Researcher: How does a nanobody grip a site that mixes charged side chains with small alanines and exposed backbone? That is the problem posed by this patch of helices and loops on a bacterial fermentative D-lactate dehydrogenase.

The target sequence is: MRITLFSSKTYDRDSFLAANRPHGFELHFLEARLDPDTATLAAGAEVVCPFVNDVLSAPVLEKLAAGGTRLIALRSAGYNHVDLACAQRLGLPVVRVPAYSPHAVAEHTVALILGKGDRFIFRTSS

The starting nanobody is: QVQLVESGGGLVQVGGSLRLSCVVSGSDISNYALGWYRQAPGKRREMVADIYSDGSTDYAGSVKGRFTISRDNAKKTSYLQMNNVKPEDTGVYYCRLIRRRSYWGQGTQVTVSS

Modelled complex:
């Protein structure tokens, strides 16, 4: 399983590498922000972990889905930057992390990834 | 039921042109990405072109400048215009609709002859 982080910092890399050690997921850390031009860099990643300033507009979500993304794990408590209607149309689960420290975010994200593969962790109401 | 039906494949000479069509039934397409993929014998299926709901496009490097993907949302149809074809373009071409899952057509054979 491949996990790609956008807008990553050194503390994201350190925290995610530590949390991932017993699981052995393939981690890719991108300093670039997620936008329509960078979304294709996540091709082949089943999990994408954006941050608060990343843009998850409809075109971005479509590109992630085309590239094989099956889960969006937000490294933020807020989700106003995500087009949830588009995510729902694509059947693309969006989960958020309740903790604000980089270490807690990394541990929570890894724990969510270890959950059952075809279950929605975050659902939009309709 | 969502169905994708490709057409327009066949035999084409090196340097020639061919237009593939994909008609989608059982789904709207206007809010979704559409794609064309291909598979040559003994190779894995590879992306050729994608077109997104906003009309923007992406191409494989091997076809950029020669192939053009387009969509007609009113006709629920995707097109792949193949120009200046090469022997390496030979394969089965598949249409893709990306919704909650990907939907695929059964494919249309393109054979480039010298």
């Amino acid at each position: 399983m491949r996990i790609t982080l956008f807008s990553s910092k050194t503390y994201d890399r350190d925290s995610f590498l530590a949390a991932n050690r017993p699981h052995g997921f393939e981690l890719h850390f991108l300093e670039a922000r997620l936008d329509p031009d960078t979304a294709t860099l996540a091709a082949g990643a089943e999990v994408v972990c954006p941050f608060v300033n990343d843009v998850l507009s409809a075109p971005v979500l479509e590109k992630l889905a085309a590239g094989g993304t099956r889960l969006i794990a937000l490294r933020s408590a807020g989700y106003n930057h995500v087009d949830l209607a588009c995510a729902q149309r694509l059947g693309l689960p969006v989960v958020r992390v309740p903790a604000y420290s980089p270490h807690a975010v990394a541990e929570h994200t890894v724990a969510l990834i270890l959950g059952k593969g075809d279950r929605f962790i975050f659902r939009t109401s309709s | 039921q969502v169905q994708l039906v490709e057409s327009g494949g066949g035999l084409v000479q090196v340097g020639g042109s061919l237009r593939l069509s994909c008609v989608v039934s059982g789904s709207d397409i206007s809010n979704y990405a559409l794609g064309w993929y291909r598979q040559a014998p003994g190779k894995r299926r590879e992306m050729v072109a994608d077109i997104y709901s906003d009309g923007s496009t992406d191409y494989a490097g091997s076809v950029k400048g020669r192939f053009t993907i387009s969509r007609d949302n009113a006709k629920k149809t995707s097109y792949l215009q193949m120009n200046n074809v090469k022997p390496e373009d030979t394969g089965v071409y598949y249409c893709r609709l990306i919704r909650r899952r990907s939907y695929w057509g059964q494919g249309t054979q393109v054979t480039v002859s010298s």

Modeller: It has to match each part in both shape and polarity. Every structure and binding effect here is computed, not measured. Numbering runs sequentially along each chain, not by an antibody scheme, and each variant is compared with the template, the best design so far.

Researcher: In the binder's CDR2, Tyr52 lies against target Glu62 and Lys63, Ser53 hydrogen-bonds to Glu62 through both backbone and side chain, and Asp54 rests on Pro59. What does Tyr52Arg/Ser53Asn/Asp54Ser do to complex formation?

Modeller: It is predicted to be strongly disfavoured, and no reliable binding mode emerges. Three neighbouring contacts change together, so none can be singled out.

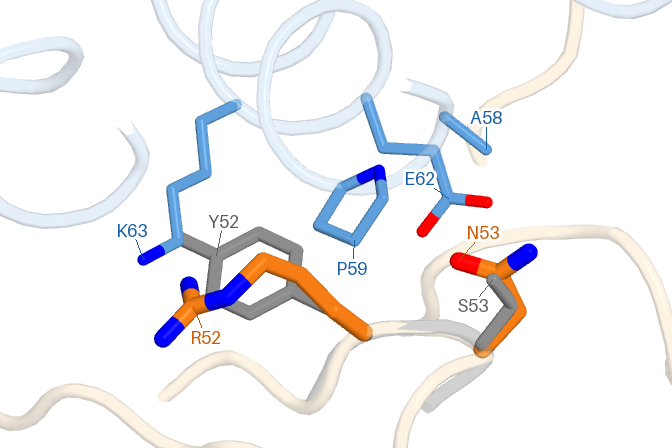
Tyr52Arg and Ser53Asn near target Pro59, Glu62 and Lys63, with old side chains gray, new ones orange and target residues blue. The close-ups each come from a single predicted structure, whose polar contacts are dashed; a bond that most other predictions lack is treated as absent in the text.

Researcher: Binder Asn31 in CDR1 touches target Arg89. In CDR3, Ile98 covers Ala65 and Ala66, while Arg100 hydrogen-bonds to the Gln88 backbone and lies along Leu90 and Gly91. Does Asn31Glu/Ile98Trp/Arg100Thr bind better or worse?

Modeller: Far worse, by prediction, with no dependable placement. Tryptophan may crowd the alanines, and threonine lacks arginine's reach.

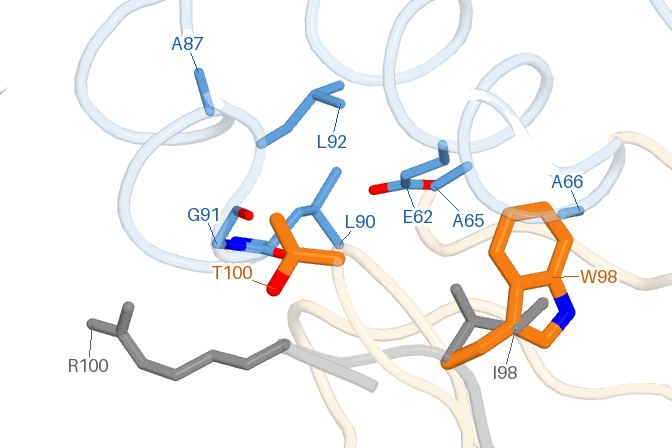
Arg100Thr and Ile98Trp near target Ala65, Ala66, Leu90 and Gly91.

Researcher: Binder Asp50 in CDR2 only grazes target Ala66. Is Asp50Asn tolerated without loss of affinity?

Modeller: Yes, and predicted affinity even improves greatly. Asn50 still just grazes Ala66, so contacts don't explain the gain. Perhaps a neutral amide is easier than a carboxylate to shield from water beside an alanine. This becomes the template.

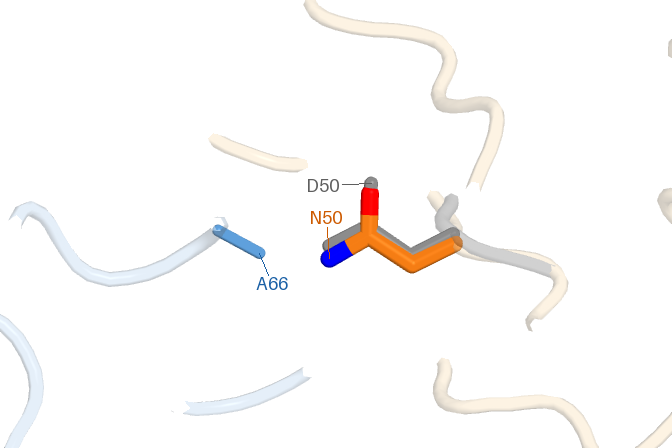
Asp50Asn beside target Ala66.

Researcher: Binder Tyr52 and Ser53 meet at target Glu62, and Asp58 brushes Thr40 and Lys63. If Tyr52Asp/Ser53Trp/Asp58Glu were the only difference from the template, would binding remain the same?

Modeller: No, it is expected to fall sharply, and the complex becomes uncertain. Aspartate may repel Glu62, while tryptophan is unlikely to fit where serine sat.

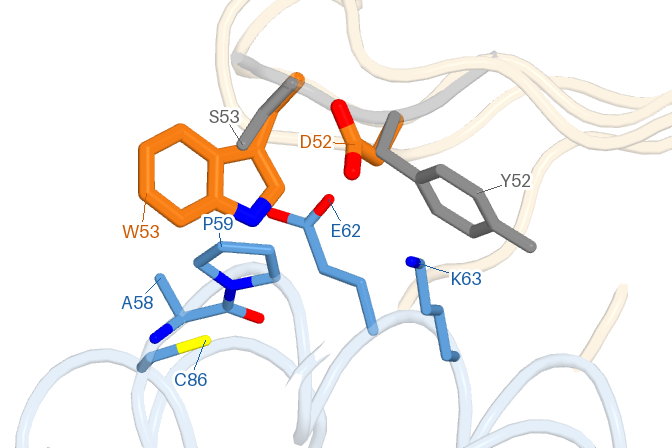
Tyr52Asp and Ser53Trp near target Pro59, Glu62 and Lys63.

Researcher: Binder Asn31 leans on target Arg89. Is Asn31Ala likely to gain or lose affinity?

Modeller: Likely neither; predicted affinity holds. Alanine still touches Arg89, which suggests the amide contributes little. The template keeps Asn31.

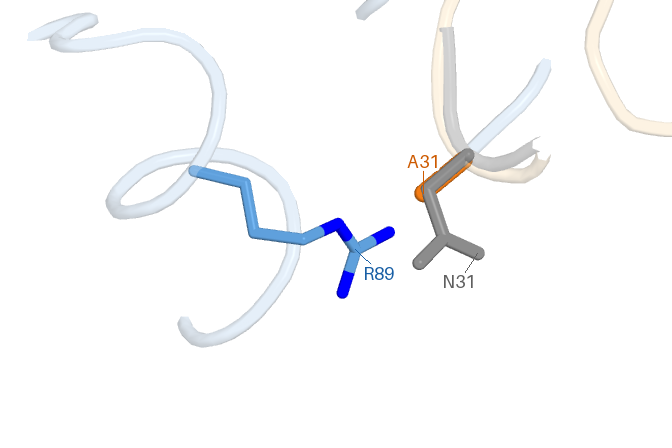
Asn31Ala beside target Arg89.

Researcher: Binder Ser53 hydrogen-bonds to target Glu62. How does Ser53Phe affect complex formation?

Modeller: The prediction is strongly against it, and the binder finds no convincing position. The likely cost is the hydroxyl's bond, with a bulky nonpolar ring now facing a carboxylate.

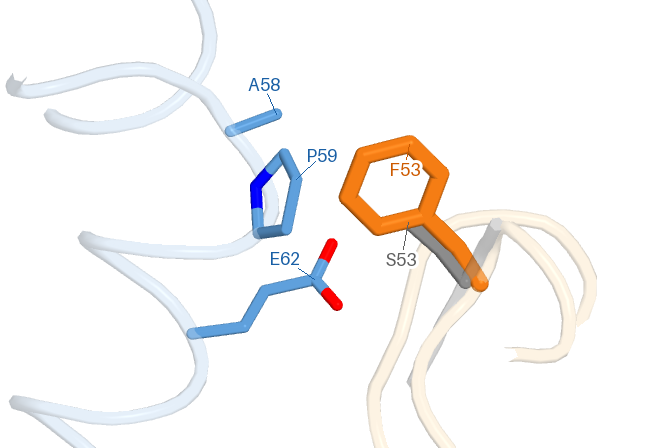
Ser53Phe near target Ala58, Pro59 and Glu62.

Researcher: Binder Arg96 in CDR3 touches target Ala66 and hydrogen-bonds to its backbone, Ile98 covers Ala65 and Ala66, and Ser53 holds Glu62. Is binding better or worse with Ser53Gly/Arg96Pro/Ile98Lys?

Modeller: Much worse in the model, with no trustworthy arrangement. Two hydrogen-bonding side chains go and a charge arrives at a nonpolar patch; any of these could be responsible.

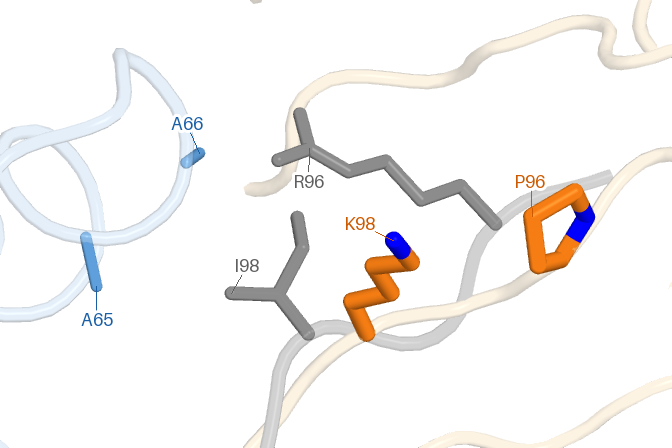
Ile98Lys and Arg96Pro near target Ala65 and Ala66.

Researcher: Binder Asn31 touches target Arg89, while Ala33 in CDR1 and Arg99 in CDR3 only skim Glu62 and Leu90, respectively. Is Asn31Leu/Ala33Gly/Arg99Lys tolerated without loss of affinity?

Modeller: Yes, and computed affinity improves. Leu31 keeps the Arg89 contact and adds a hydrogen bond from its own backbone, Lys99 settles against Leu90, and Gly33 still skims Glu62. Binder Arg96 gains a bond to the Ala65 backbone. Arg100 gives up packing against Leu90 to lie on target Arg70, bonding to its backbone. The loops seem to seat better, though no single change can be credited. All three join Asn50 in the template.

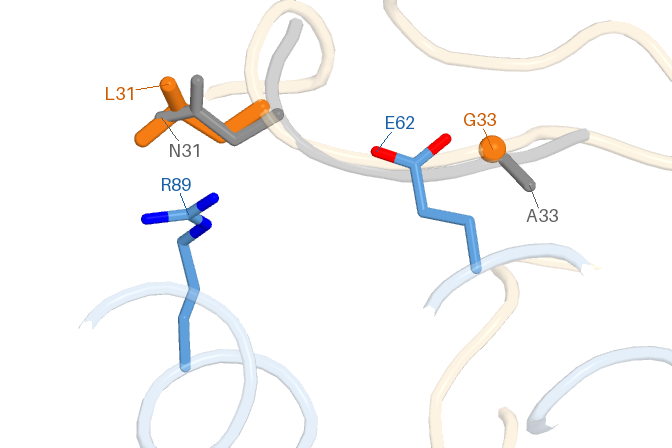
Asn31Leu and Ala33Gly near target Arg89 and Glu62.

Researcher: Binder Tyr52, Ser53 and Asp54 span target Pro59, Glu62 and Lys63. With Tyr52Gln/Ser53Tyr/Asp54Asn alone, would binding stay the same?

Modeller: No, it is predicted to drop steeply, leaving the docking unresolved. Tyrosine offers a hydroxyl, but probably too far from the backbone to stand in for serine's. The other changes may also contribute.

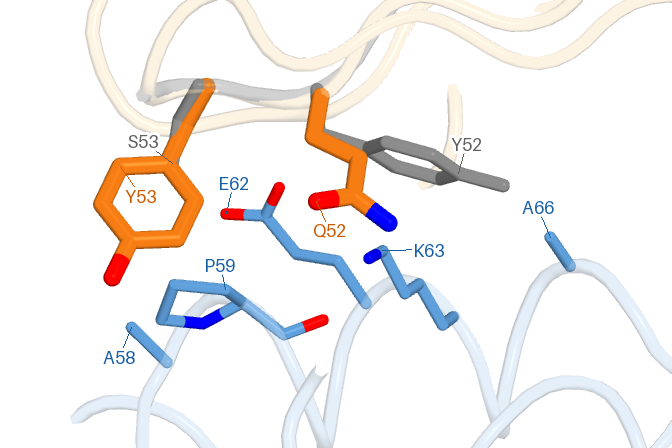
Ser53Tyr and Tyr52Gln near target Pro59, Glu62 and Lys63.

Researcher: Binder Leu31 meets target Arg89, and Lys99 meets Leu90. Arg100 lies across Arg70, Gly91, Leu92 and Pro93, hydrogen-bonding to the Arg70 backbone and, through its own backbone, to that of Leu90. Would Leu31Asp/Lys99Glu/Arg100Thr gain or lose affinity?

Modeller: It is expected to lose a great deal, and no credible complex appears. Acids near target arginines might seem attractive, but the contacts being replaced are packing and backbone bonds, which shorter side chains may fail to support.

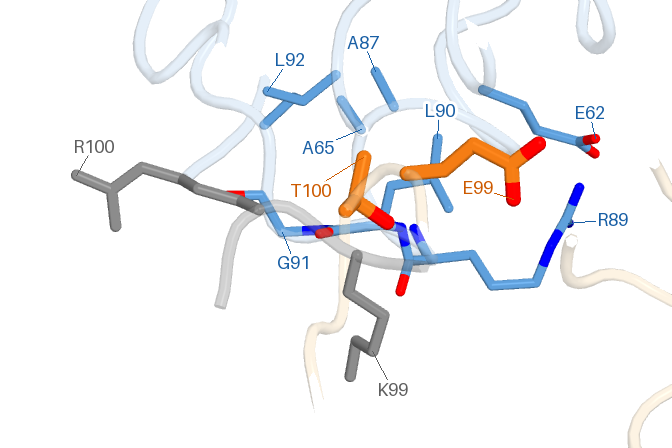
Arg100Thr and Lys99Glu near target Arg89, Leu90, Gly91 and Leu92.

Researcher: Binder Arg101 in CDR3 has no lasting contact with the target. What is the outlook for complex formation with Arg101Leu?

Modeller: It is predicted to be heavily disfavoured, with the binder's position left in doubt. Contacts offer no explanation. Arginine may help maintain the loop's shape or charge.

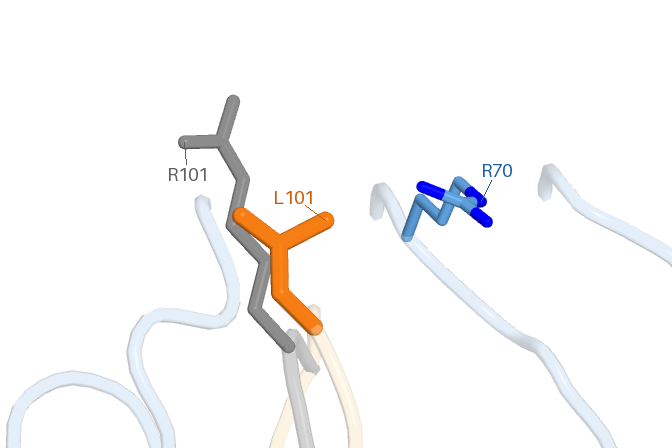
Arg101Leu with target Arg70.

Researcher: Binder Asp58 brushes target Thr40 and Lys63, Arg100 spans Arg70 and the Gly91 loop, and Arg101 has no steady partner. Does Asp58His/Arg100His/Arg101Tyr leave binding better or worse?

Modeller: Far worse, as modelled. His58 now rests on Thr40, and Tyr101 finds no stable contact. His100 touches Arg70 and Gly91 and bonds to the Leu90 and Gly91 backbones, but loses Leu92, Pro93 and the bond to Arg70. That shorter reach may matter, as may replacing Arg101.

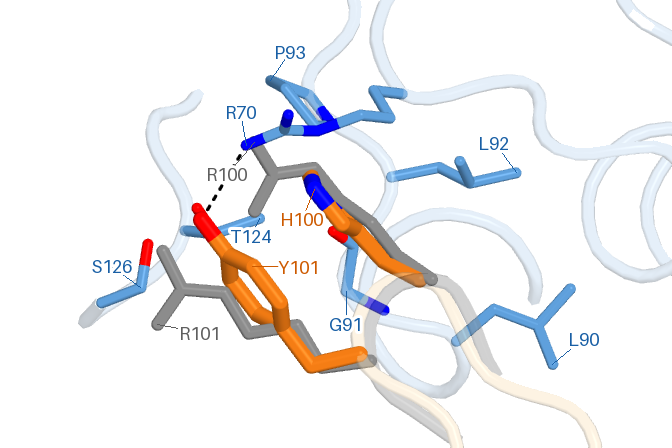
Arg100His and Arg101Tyr near target Arg70, Gly91, Leu92 and Pro93.

Researcher: Binder Tyr52 covers target Glu62 and Lys63, Lys99 touches Leu90, and Arg100 bonds to the Arg70 backbone. Is Tyr52Arg/Lys99Asn/Arg100Met tolerated without loss of affinity?

Modeller: No, predicted affinity falls a long way, and no clear binding geometry remains. Methionine is long but cannot donate arginine's hydrogen bonds, which may be part of the cause.

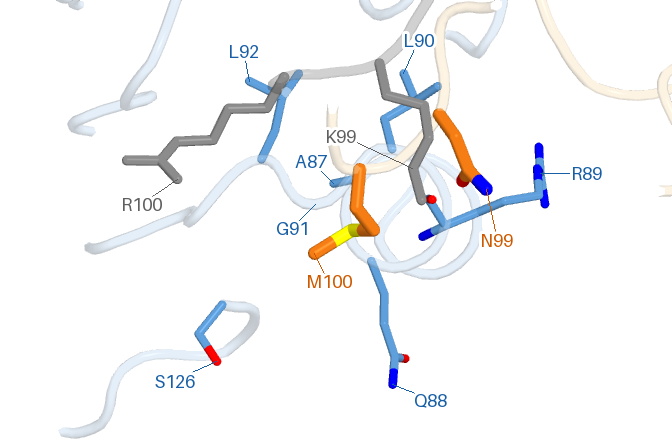
Arg100Met and Lys99Asn near target Arg89, Leu90, Gly91 and Leu92.

Researcher: Binder Tyr52 sits on target Glu62 and Lys63, Ile98 on both alanines, and Arg100 across Arg70 and the Gly91 loop. If only Tyr52Phe/Ile98Thr/Arg100Asn differed, would binding be unchanged?

Modeller: No, it is computed to decrease greatly. Phe52 keeps both contacts, but Thr98 retains only Ala65, and Asn100 merely brushes Arg89, Leu90 and Gly91. Binder Arg96 also loses its bond to Ala65, and Lys99 leaves Leu90. This points to a loosened CDR3, without proving phenylalanine harmless.

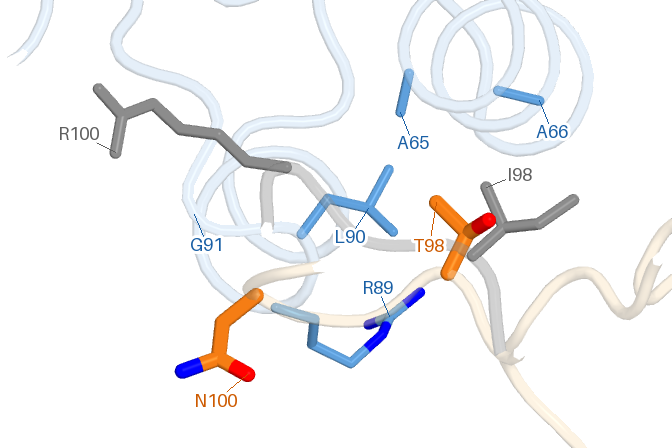
Arg100Asn and Ile98Thr near target Ala65, Ala66, Arg89, Leu90 and Gly91.

Researcher: Binder Ser53 offers both its backbone and its hydroxyl to target Glu62. Is Ser53Ala likely to gain or lose affinity?

Modeller: A large loss is predicted, and the model cannot place the binder with confidence. Alanine adds no bulk, so the missing hydroxyl is the likeliest cause. Crowding alone therefore need not explain the phenylalanine result.

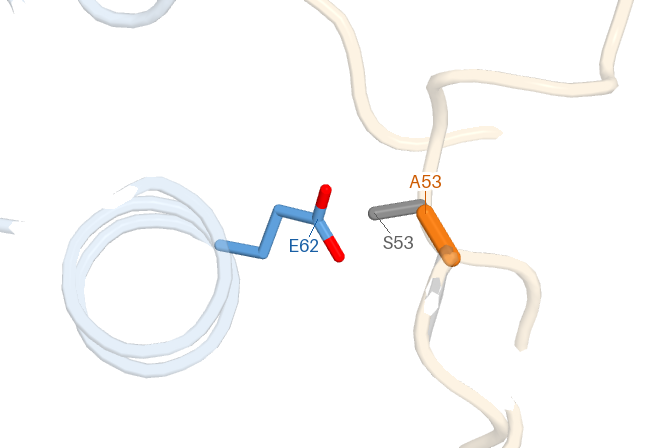
Ser53Ala beside target Glu62.

Researcher: Binder Asn50 grazes target Ala66, Asp54 rests on Pro59, and Ile98 covers Ala65 and Ala66. What does Asn50Met/Asp54Val/Ile98Leu mean for complex formation?

Modeller: It is predicted to be strongly disfavoured, with no well-defined complex. Nonpolar side chains might seem suited to proline and alanine, but these could fit poorly or reshape the loops. Their effects cannot be separated.

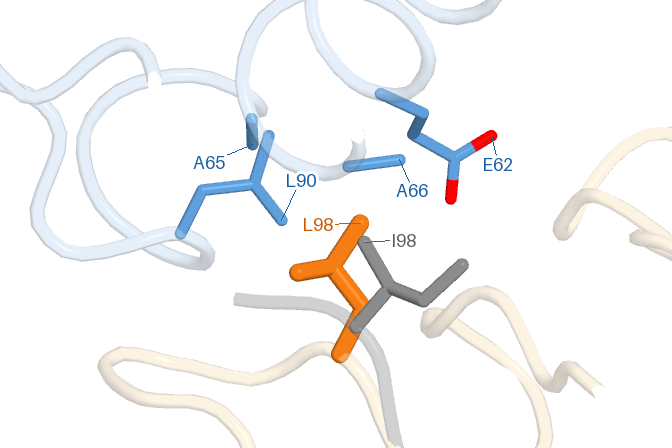
Ile98Leu near target Glu62, Ala65, Ala66 and Leu90.

Researcher: Which design comes out best overall?

Modeller: The template carrying Asn31Leu/Ala33Gly/Asp50Asn/Arg99Lys. It is predicted to bind far better than the starting nanobody, with a confidently modelled interface.

Its sequence is: QVQLVESGGGLVQVGGSLRLSCVVSGSDISLYGLGWYRQAPGKRREMVANIYSDGSTDYAGSVKGRFTISRDNAKKTSYLQMNNVKPEDTGVYYCRLIKRRSYWGQGTQVTVSS

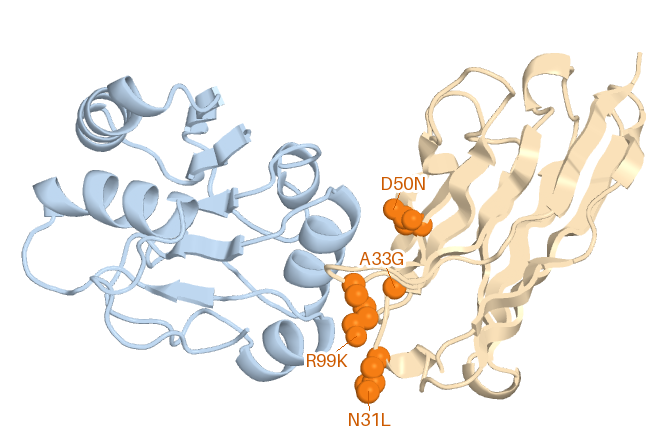
The whole final complex, with the target pale blue, the binder pale orange and side chains that differ from the start as orange spheres.

Researcher: What does this target want from a binder?

Modeller: The predictions favour a small hydroxyl at binder position 53, bonding to target Glu62, and neutral asparagine over aspartate at 50. Single changes support both, and also support keeping Arg101 despite its lack of steady contacts.

The rest is inferred from contacts and combined changes. In CDR2, the models favour Tyr52's ring over target Glu62 and Lys63, with Asp54 on Pro59. In CDR3, they favour nonpolar Ile98 on Ala65 and Ala66, Lys99 against Leu90, and the long hydrogen-bond donors Arg96 and Arg100 reaching exposed target backbone. In CDR1, Tyr32 covers Arg89 and Leu90, while position 31 seems more forgiving, accepting alanine or, alongside Gly33 and Lys99, leucine.

The predictions argue against removing or displacing the Ser53 hydroxyl, replacing Arg100 or Arg101, and rewriting several established contacts at once.